Biochemist: The target is a YhcH/YjgK/YiaL family protein from unclassified Bdellovibrionales, possibly just one domain of it. Target sequence: MIYDLQKNWSVYFDSPLWKEIGRFVSSLSADVEEGEHEIGRSGVIGRVSSNQTRSRSGAKPEAHNQFIDIQIVLTGEEIILCQPREFCRTSDPYVSERDVEFFYPDAGIPGVELRLVPGAFAIFYPQDAHTPLLMPRNQAELVKKIVIKVPVGAAI
The binder is a nanobody, numbered straight along its chain. Starting sequence: QVQLVESGGGLVQAGGSLRLSCAASGFTVSSNDMHWYRQAPGKEREWVAAIYSDDDDTHYADSVKGRFTISRDNAKNTVYLQMNSLKPEDTAVYYCNVNLPGGRGLLINYWGQGTQVTVSS

Here is the predicted structure of the unmutated complex.
Amino acid sequence: MIYDLQKNWSVYFDSPLWKEIGRFVSSLSADVEEGEHEIGRSGVIGRVSSNQTRSRSGAKPEAHNQFIDIQIVLTGEEIILCQPREFCRTSDPYVSERDVEFFYPDAGIPGVELRLVPGAFAIFYPQDAHTPLLMPRNQAELVKKIVIKVPVGAAI
Amino acid sequence: QVQLVESGGGLVQAGGSLRLSCAASGFTVSSNDMHWYRQAPGKEREWVAAIYSDDDDTHYADSVKGRFTISRDNAKNTVYLQMNSLKPEDTAVYYCNVNLPGGRGLLINYWGQGTQVTVSS
């Protein structure tokens, strides 16, 4: 799991693919069109959407096997919890067609709380169970975000 | 295929009540967070209420707190919005919404066609 400011992108990534993703990220604005965006030709896709944040109670962690998540808030704010996948108990088994597994929420599992704001980014690898779209201020708020999916084989 | 079908809208006098229904197919309402939104003429769509998966926890916009109640019937795979003490400002098209994972685990927003609510003064 990585959490940092977008201006620090080159601290983590030096390959041509990740530099191309970084250029795309730096070009994003709050008015970017919702829907799917192709980033280069190596199978990198991002989806821009607007979603209401939710309470933490009952929110299920998720993880992926085939893709790495890059999560970026364009407008608004959200909390994302991140816990070691190995410690989580599966609630919904992995479905390869959607590249997703869900887990029971469990506050007793150690982890980190990430506050996503415009200008930051987070990266979740397959070992990172993450619970996105949580309320930062106990009030449901609209968040516009992009989620970029990078094939695991392209990871550096 | 995912479908959401709203019903129960109509014309009502201020102070009156309506109950909206959202019949869902292609997914299970008990396993997903369900939302109501509304859009008044010339305004952007605004969020109204949510009912969260598995614990029936609910959350409301400030403009409707104490007047509206979201609920669900898992056996009927249906979500409801009970609207009481209606005001002319509640006049809008009301939409049911769910976000479901699609390919690569990317969330897709699904919307119903909407149901018109008109509150006369």
Where does it sit, and how is that known?

Structural biologist: Nothing here is measured: the structures and the effects of mutations are both output from a structure prediction model. In the modelled complex, the binder's CDR1 and CDR2 face a target loop running from R54 to G58. D33 forms a salt bridge with R54, and Y52 rests against R54 and S55. CDR3 covers target strands through R104, near I45, F67 and K149, and L106, near R47, V147 and K149. It also meets the loop from E97 to F102, where the backbones of binder G105 and target R98 hydrogen-bond. Framework W47 leans on Q52 and A140.

Biochemist: Start with G103P, in CDR3. Is it harmful or helpful?

Structural biologist: Neither, apparently; it is predicted to bind about as well, so the starting design remains the template. G103 only grazes the target's E97, and P103 does the same. With so little contact at stake, a change of side chain here probably has little to act on.

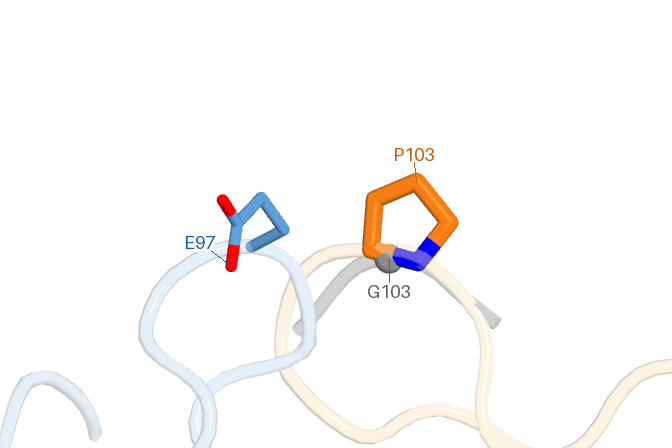
G103P in close-up, with the old side chain in gray, the new one in orange and the target's E97 in blue. Here and below, any dashes link polar atoms that lie close in one sampled model; the description keeps to bonds found in a majority of the models.

Biochemist: In a hypothetical where the template acquires S53L in CDR2 plus N99L, R104L and G105Y in CDR3, which direction would binding move?

Structural biologist: Downward, most likely, and by a large margin; the template stays. Before the change, N99 hydrogen-bonds to N51, R104 lies along I45, F67 and K149, and G105 pairs with R98 through backbone. S53 has only slight contact. The model can't place the new version reliably, so its contacts can't be read. Leucine at 99 can't replace asparagine's side-chain hydrogen bond, which may contribute, but four mutations together leave the blame unassigned.

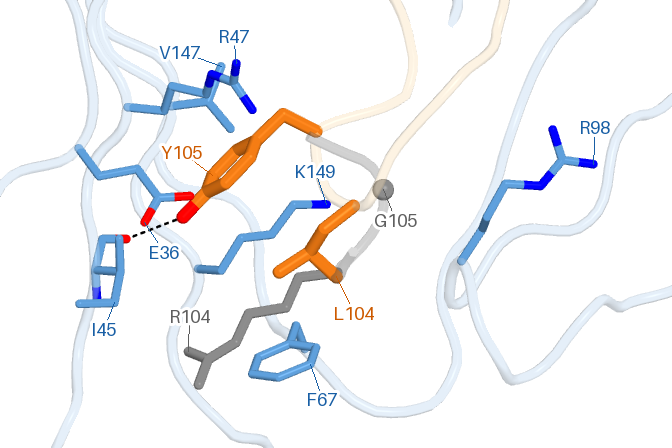
G105Y and R104L in close-up, with target residues E36, I45, R47, F67, R98, V147 and K149.

Biochemist: Would you be able to tell me whether Y52E, in CDR2, damages the interface between this binder and the target?

Structural biologist: No, it likely benefits binding, and the design carrying it becomes the template. Y52 already touches R54 and S55 and hydrogen-bonds to the backbone of S55. E52 keeps all of that, and adds a salt bridge with R54 and a hydrogen bond to the S55 side chain. The likely reason is charge: a negative side chain suits positive R54 better than a neutral tyrosine. This is a single mutation, so the predicted gain belongs to it.

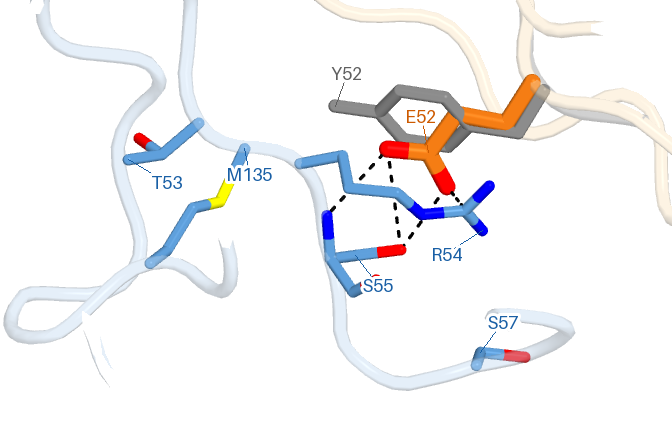
Y52E in close-up, with target residues T53, R54, S55, S57 and M135.

Biochemist: Before I put D33G, E52S, S53P and L107K on the order sheet, tell me: do they hurt binding to the target?

Structural biologist: Yes, predicted binding suffers badly, and the template stays. D33 and E52 both form salt bridges with R54. G33 loses touch with the target, while S52 keeps only faint contact with S55 and S57. P53 does gain contact with G58. In CDR3, K107 keeps the backbone hydrogen bond to R47 and gains a salt bridge with E62, but it also brings a positive charge close to R54. Losing both acids that face R54 is a plausible cause, though the four mutations aren't separated.

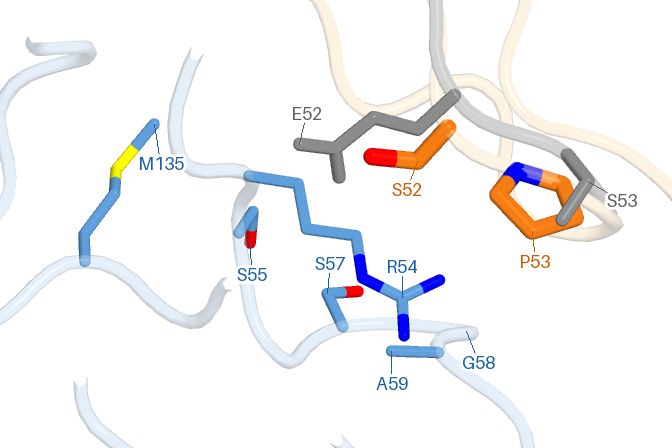
E52S and S53P in close-up, with target residues R54, S55, S57, G58, A59 and M135.

Biochemist: Next, D33N in CDR1 with L106F in CDR3. Harmful or helpful?

Structural biologist: Harmful, apparently; the pair is predicted to be worse, and the template stays. N33 has only slight contact with R54, and the salt bridge is gone. E52 loses its contact with R54 too. F106 keeps L106's neighbors, R47, V147 and K149, and adds I45, while N109 gains hydrogen bonds to N51 and the backbone of S50. The extra contacts don't make up the difference. Asparagine has no charge to offer R54, which may matter most, but the pair doesn't prove it.

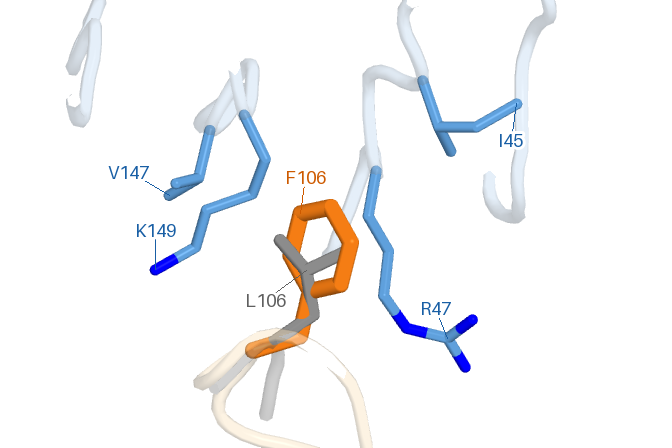
L106F in close-up, with target residues I45, R47, V147 and K149.

Biochemist: Suppose the template acquires S53K and D55H, both in CDR2. Which direction would binding move?

Structural biologist: Downward, most likely, and far; the template stays. S53 has only light contact with R54, whereas K53 lies against the target's K60. D55 hydrogen-bonds to S57, and H55 has no lasting contact. Two positive lysines side by side may repel each other, but the lost hydrogen bond could count as well, and this step can't separate them.

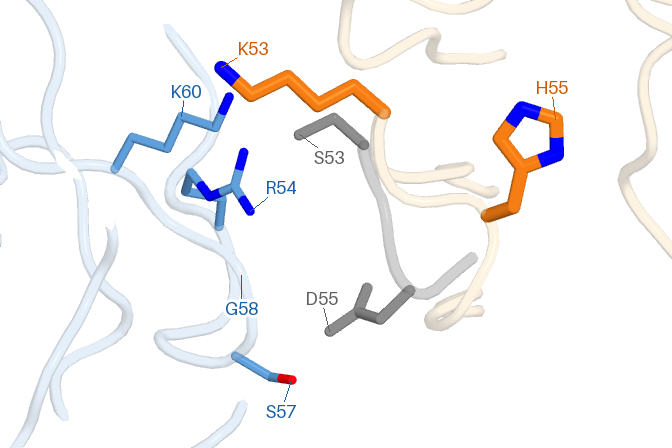
S53K and D55H in close-up, with target residues R54, S57, G58 and K60.

Biochemist: Would you be able to tell me whether S53T and D57W in CDR2, with R104K and G105A in CDR3, damage the interface?

Structural biologist: Yes, binding likely suffers, and severely; the template stays. In it, R104 spans I45, F67 and K149 and also hydrogen-bonds to the backbone of G43, while G105 holds its backbone link to R98. S53 and D57 contribute little. The model finds no dependable placement for the new version. Lysine keeps arginine's positive charge, so lost charge at 104 can't be the explanation. The contacts don't say which of the four is responsible.

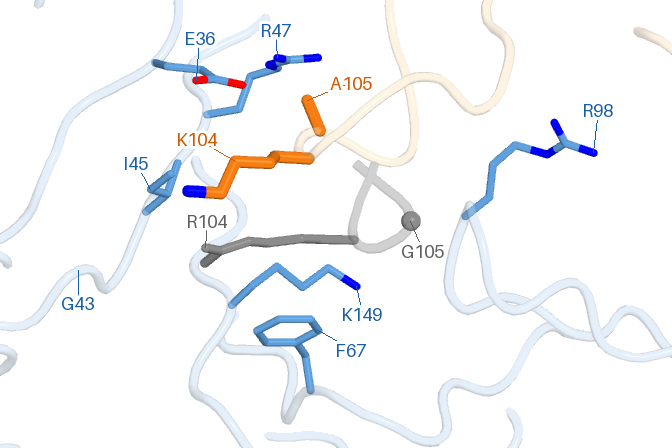
R104K and G105A, laid onto the earlier design's pose, with target residues E36, G43, I45, R47, F67, R98 and K149.

Biochemist: Before I put D55A and G105R on the order sheet, tell me: do they hurt binding?

Structural biologist: Yes, the prediction is much weaker binding, and the template stays. D55 gives up its hydrogen bond to S57, since alanine can't make one with its side chain. At 105, glycine's backbone link to R98 is replaced by a binding pose the model doesn't trust. R105 would bring bulk and positive charge near R98, a plausible problem, but the two mutations arrive together.

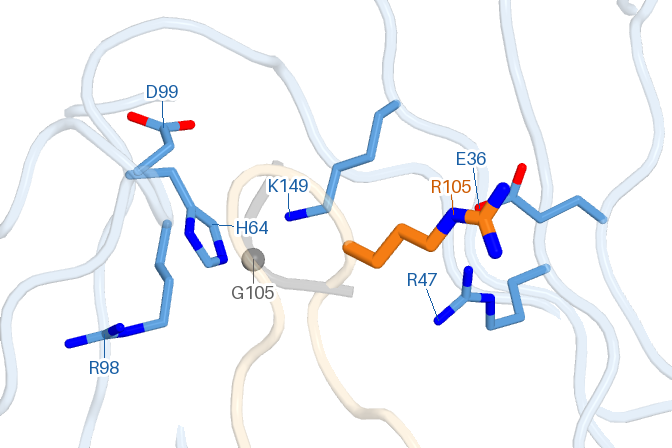
G105R, laid onto the earlier design's pose, with target residues E36, R47, H64, R98, D99 and K149.

Biochemist: Now G105F by itself. Harmful or helpful?

Structural biologist: Harmful, apparently, and strongly so; the template stays. The only starting contact listed for G105 is the backbone hydrogen bond with R98, and with F105 the model no longer settles on a reliable interface. Because nothing else changes, the predicted loss belongs to this mutation. The likely reason is size: glycine has no side chain beyond a hydrogen, and phenylalanine's is large.

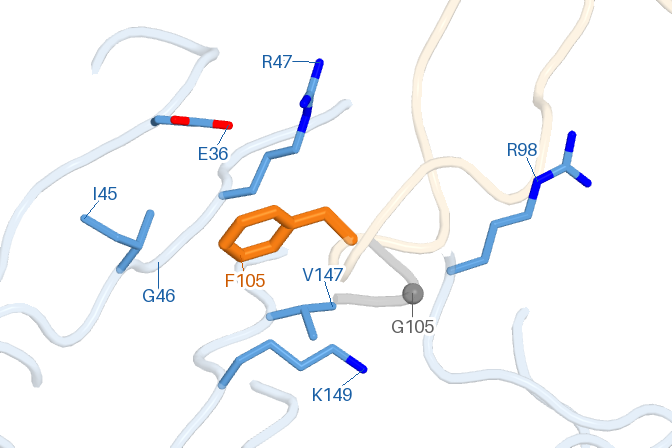
G105F in close-up, with target residues E36, I45, G46, R47, R98, V147 and K149.

Biochemist: In a hypothetical where the template acquires D33N alone, which direction would binding move?

Structural biologist: Downward, most likely, by a large margin; the template stays. D33 touches R54 and forms a salt bridge with it. Asparagine is similar in size but neutral, so the missing charge is the likely reason. The model has no trustworthy pose for N33 here, although it does place D33N when L106F comes along. The contacts don't explain that difference, but both versions are predicted to be worse than the template.

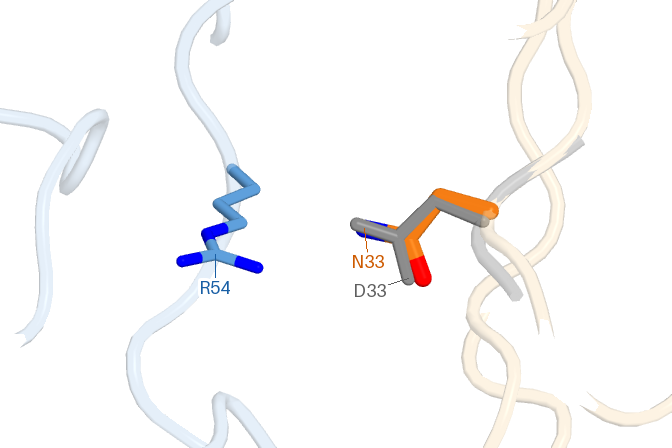
D33N in close-up, with the target's R54.

Biochemist: Would you be able to tell me whether D54Y in CDR2 and L106I in CDR3 damage the interface?

Structural biologist: Yes, binding likely suffers greatly, and the template stays. D54 only brushes G58 and K60, while Y54 sits more firmly against G58. I106 keeps R47 and K149 but loses V147, and N109 gains a hydrogen bond to the backbone of S50. Isoleucine is as greasy as leucine but shaped differently, which may cost the V147 contact. That seems small beside so large a predicted drop, so the contacts don't fully explain it.

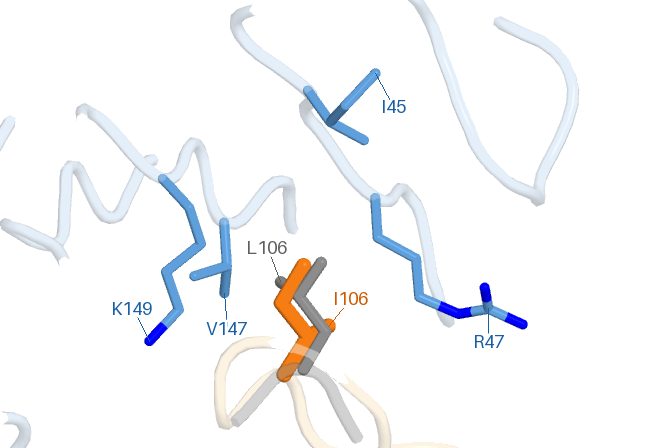
L106I in close-up, with target residues I45, R47, V147 and K149.

Biochemist: Before I put H35T, in CDR1, and N99T, in CDR3, on the order sheet, tell me: do they hurt binding?

Structural biologist: Yes, predicted binding suffers heavily, and the template stays. H35 rests on Q52, and T35 has no steady contact. T99, however, keeps the hydrogen bond to N51. Elsewhere, D54 gains a salt bridge with R54 and N109 a hydrogen bond to the backbone of S50, while D55 loses its hydrogen bond to S57. Threonine is smaller than histidine, which may explain the lost Q52 contact. That makes H35T the likelier culprit, but neither mutation is tested alone.

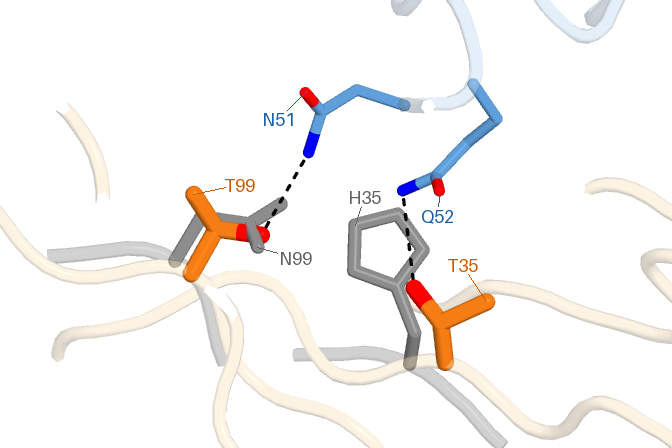
N99T and H35T in close-up, with target residues N51 and Q52.

Biochemist: G102K and N109T, both in CDR3: harmful or helpful?

Structural biologist: Harmful, apparently, by a wide margin; the template stays. G102 has slight contact with R98, and N109 lies loosely by S49, S50 and N51. The model can't position the new version with any assurance. Lysine may be unwelcome near R98 because both are positive, but N109T could share the blame.

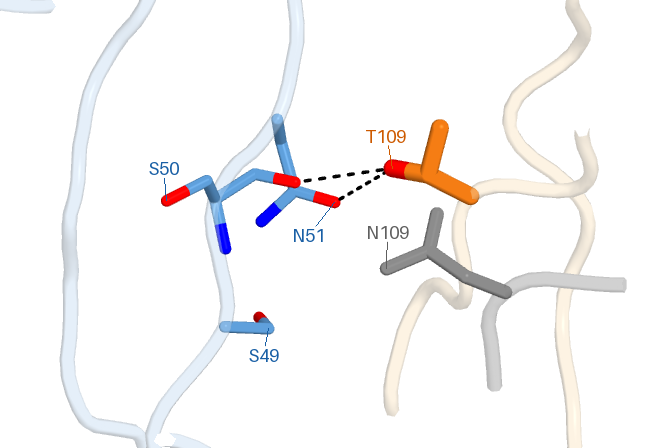
N109T in close-up, with target residues S49, S50 and N51.

Biochemist: Suppose the template acquires L100I and N109Q, again in CDR3. Which direction would binding move?

Structural biologist: Upward, most likely, and this design becomes the template. L100 has no steady contact, and I100 only skims R98. Q109 makes a side-chain hydrogen bond to the backbone of S50, where N109 has only loose contact. Glutamine has the same amide group on a longer side chain, which may help it reach. The contacts lean toward N109Q as the source of the gain, but the pair isn't split.

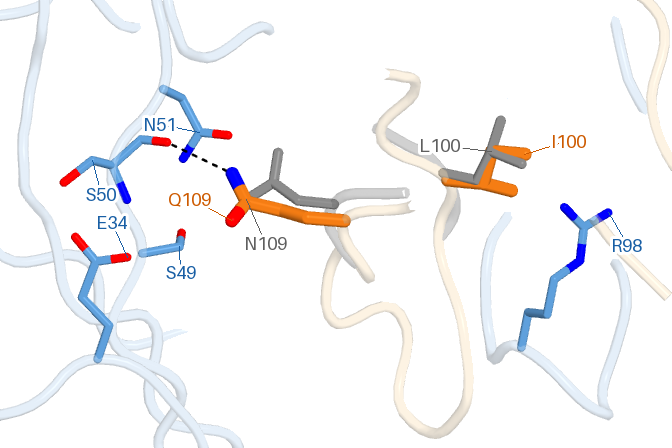
N109Q and L100I in close-up, with target residues E34, S49, S50, N51 and R98.

Biochemist: Would you be able to tell me whether D54G in CDR2, with L107Y, I108V and Q109N in CDR3, damages the interface?

Structural biologist: No, it likely benefits binding, and this version becomes the template. Y107 lies against E62 and hydrogen-bonds to it, replacing L107's backbone hydrogen bond to R47. N109 now bonds to N51 instead of the backbone of S50, and P101 gains V100. There are losses too: G54 gives up contact with G58, H59 with A140, and R104 with K149's side. V108 grazes R47 just as I108 does. Tyrosine's polar hydroxyl, which leucine lacks, may explain the new bond to E62, but the predicted gain belongs to all four together.

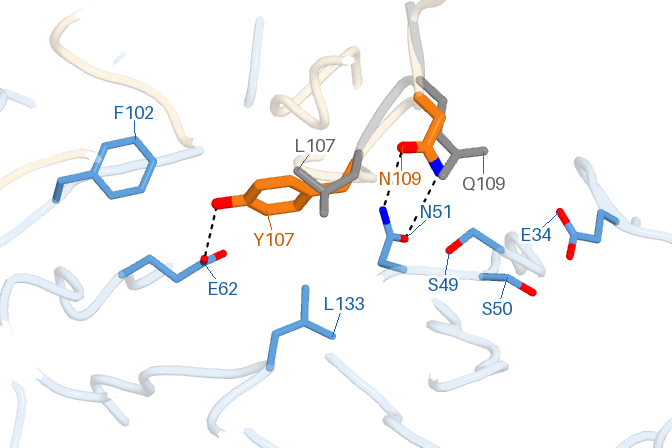
L107Y and Q109N in close-up, with target residues E34, S49, S50, N51, E62, F102 and L133.

Biochemist: Before I put E52N, in CDR2, and G105Q, in CDR3, on the order sheet, tell me: do they hurt binding?

Structural biologist: Yes, the model predicts a large loss, and the template stays. N52 keeps the hydrogen bond to the backbone of S55 but loses the salt bridge with R54, as expected for a neutral side chain. Q105 gains contacts with F67, R98 and D99 and a hydrogen bond to the backbone of E97, yet the backbone pairing with R98 disappears. R104 turns to a salt bridge with E36, losing F67 and its backbone hydrogen bond to K149. P101 also loses F102. New contacts don't rescue this pair, and its two effects can't be separated.

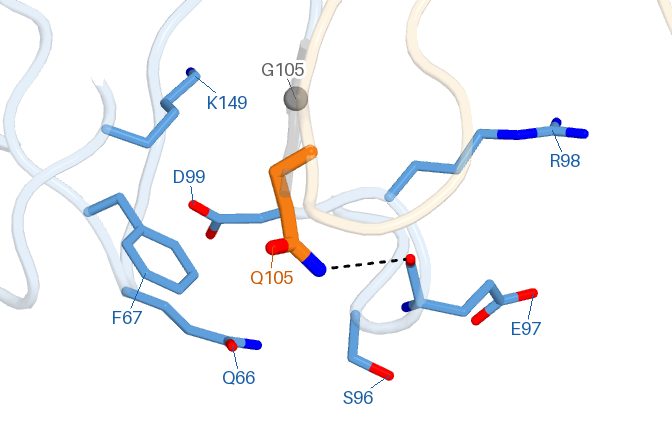
G105Q in close-up, with target residues Q66, F67, S96, E97, R98, D99 and K149.

Biochemist: And G103A, in CDR3: harmful or helpful?

Structural biologist: Neither, apparently; predicted binding is about the same, and the template stays. A103 skims E97 just as G103 does. Adding so small a side chain at the edge of the contact probably changes little.

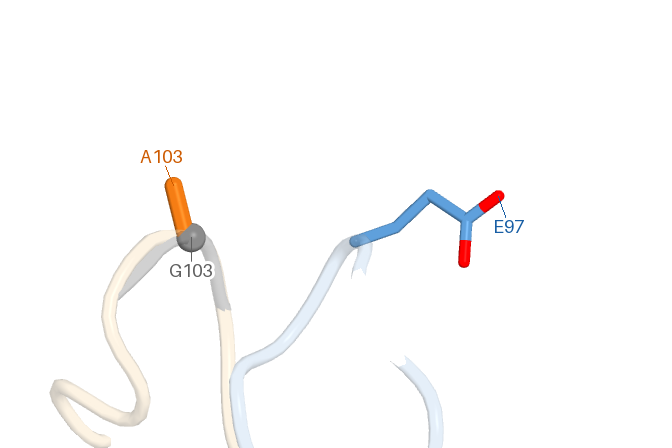
G103A in close-up, with the target's E97.

Biochemist: So which design is best overall?

Structural biologist: The one that gains D54G, L107Y, I108V and Q109N. It is predicted to bind far better than the start, with a confidently modelled interface. It differs from the start by Y52E, D54G, L100I, L107Y and I108V; position 109 is back to asparagine. Final sequence: QVQLVESGGGLVQAGGSLRLSCAASGFTVSSNDMHWYRQAPGKEREWVAAIESGDDDTHYADSVKGRFTISRDNAKNTVYLQMNSLKPEDTAVYYCNVNIPGGRGLYVNYWGQGTQVTVSS

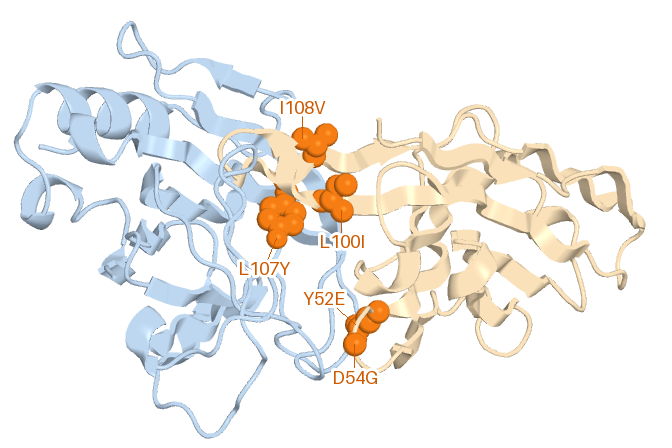
The whole final complex, with the target in pale blue, the binder in pale orange and the side chains that differ from the start as orange spheres.

Biochemist: What does this target want from a binder?

Structural biologist: Above all, the predictions favor negative charge facing R54. D33 and E52 both supply it; D33N alone is predicted to be harmful, and Y52E alone helpful. They also favor glycine at 105, beside R98. G105F fails alone, and the alanine, arginine, glutamine and tyrosine versions all fail in company, so side chains there are best avoided.

Other preferences are less certain, because the mutations come in groups. R104 along I45 and F67, and greasy L106 against V147 and K149, look worth keeping. So do H35 near Q52 and D55, which bonds to S57. At 109, an amide side chain, asparagine or glutamine, appears in the better designs, while threonine appears only in a failed pair. Tyrosine at 107 can reach E62, but lysine reaches it too in a design that fails, so that contact alone is no guarantee. W47, H59 and P101 also touch the target in the final model, though none of them is ever varied. Extra positive charge near R54, K60 or R98 looks risky. Position 103 tolerates proline or alanine, but offers little to gain.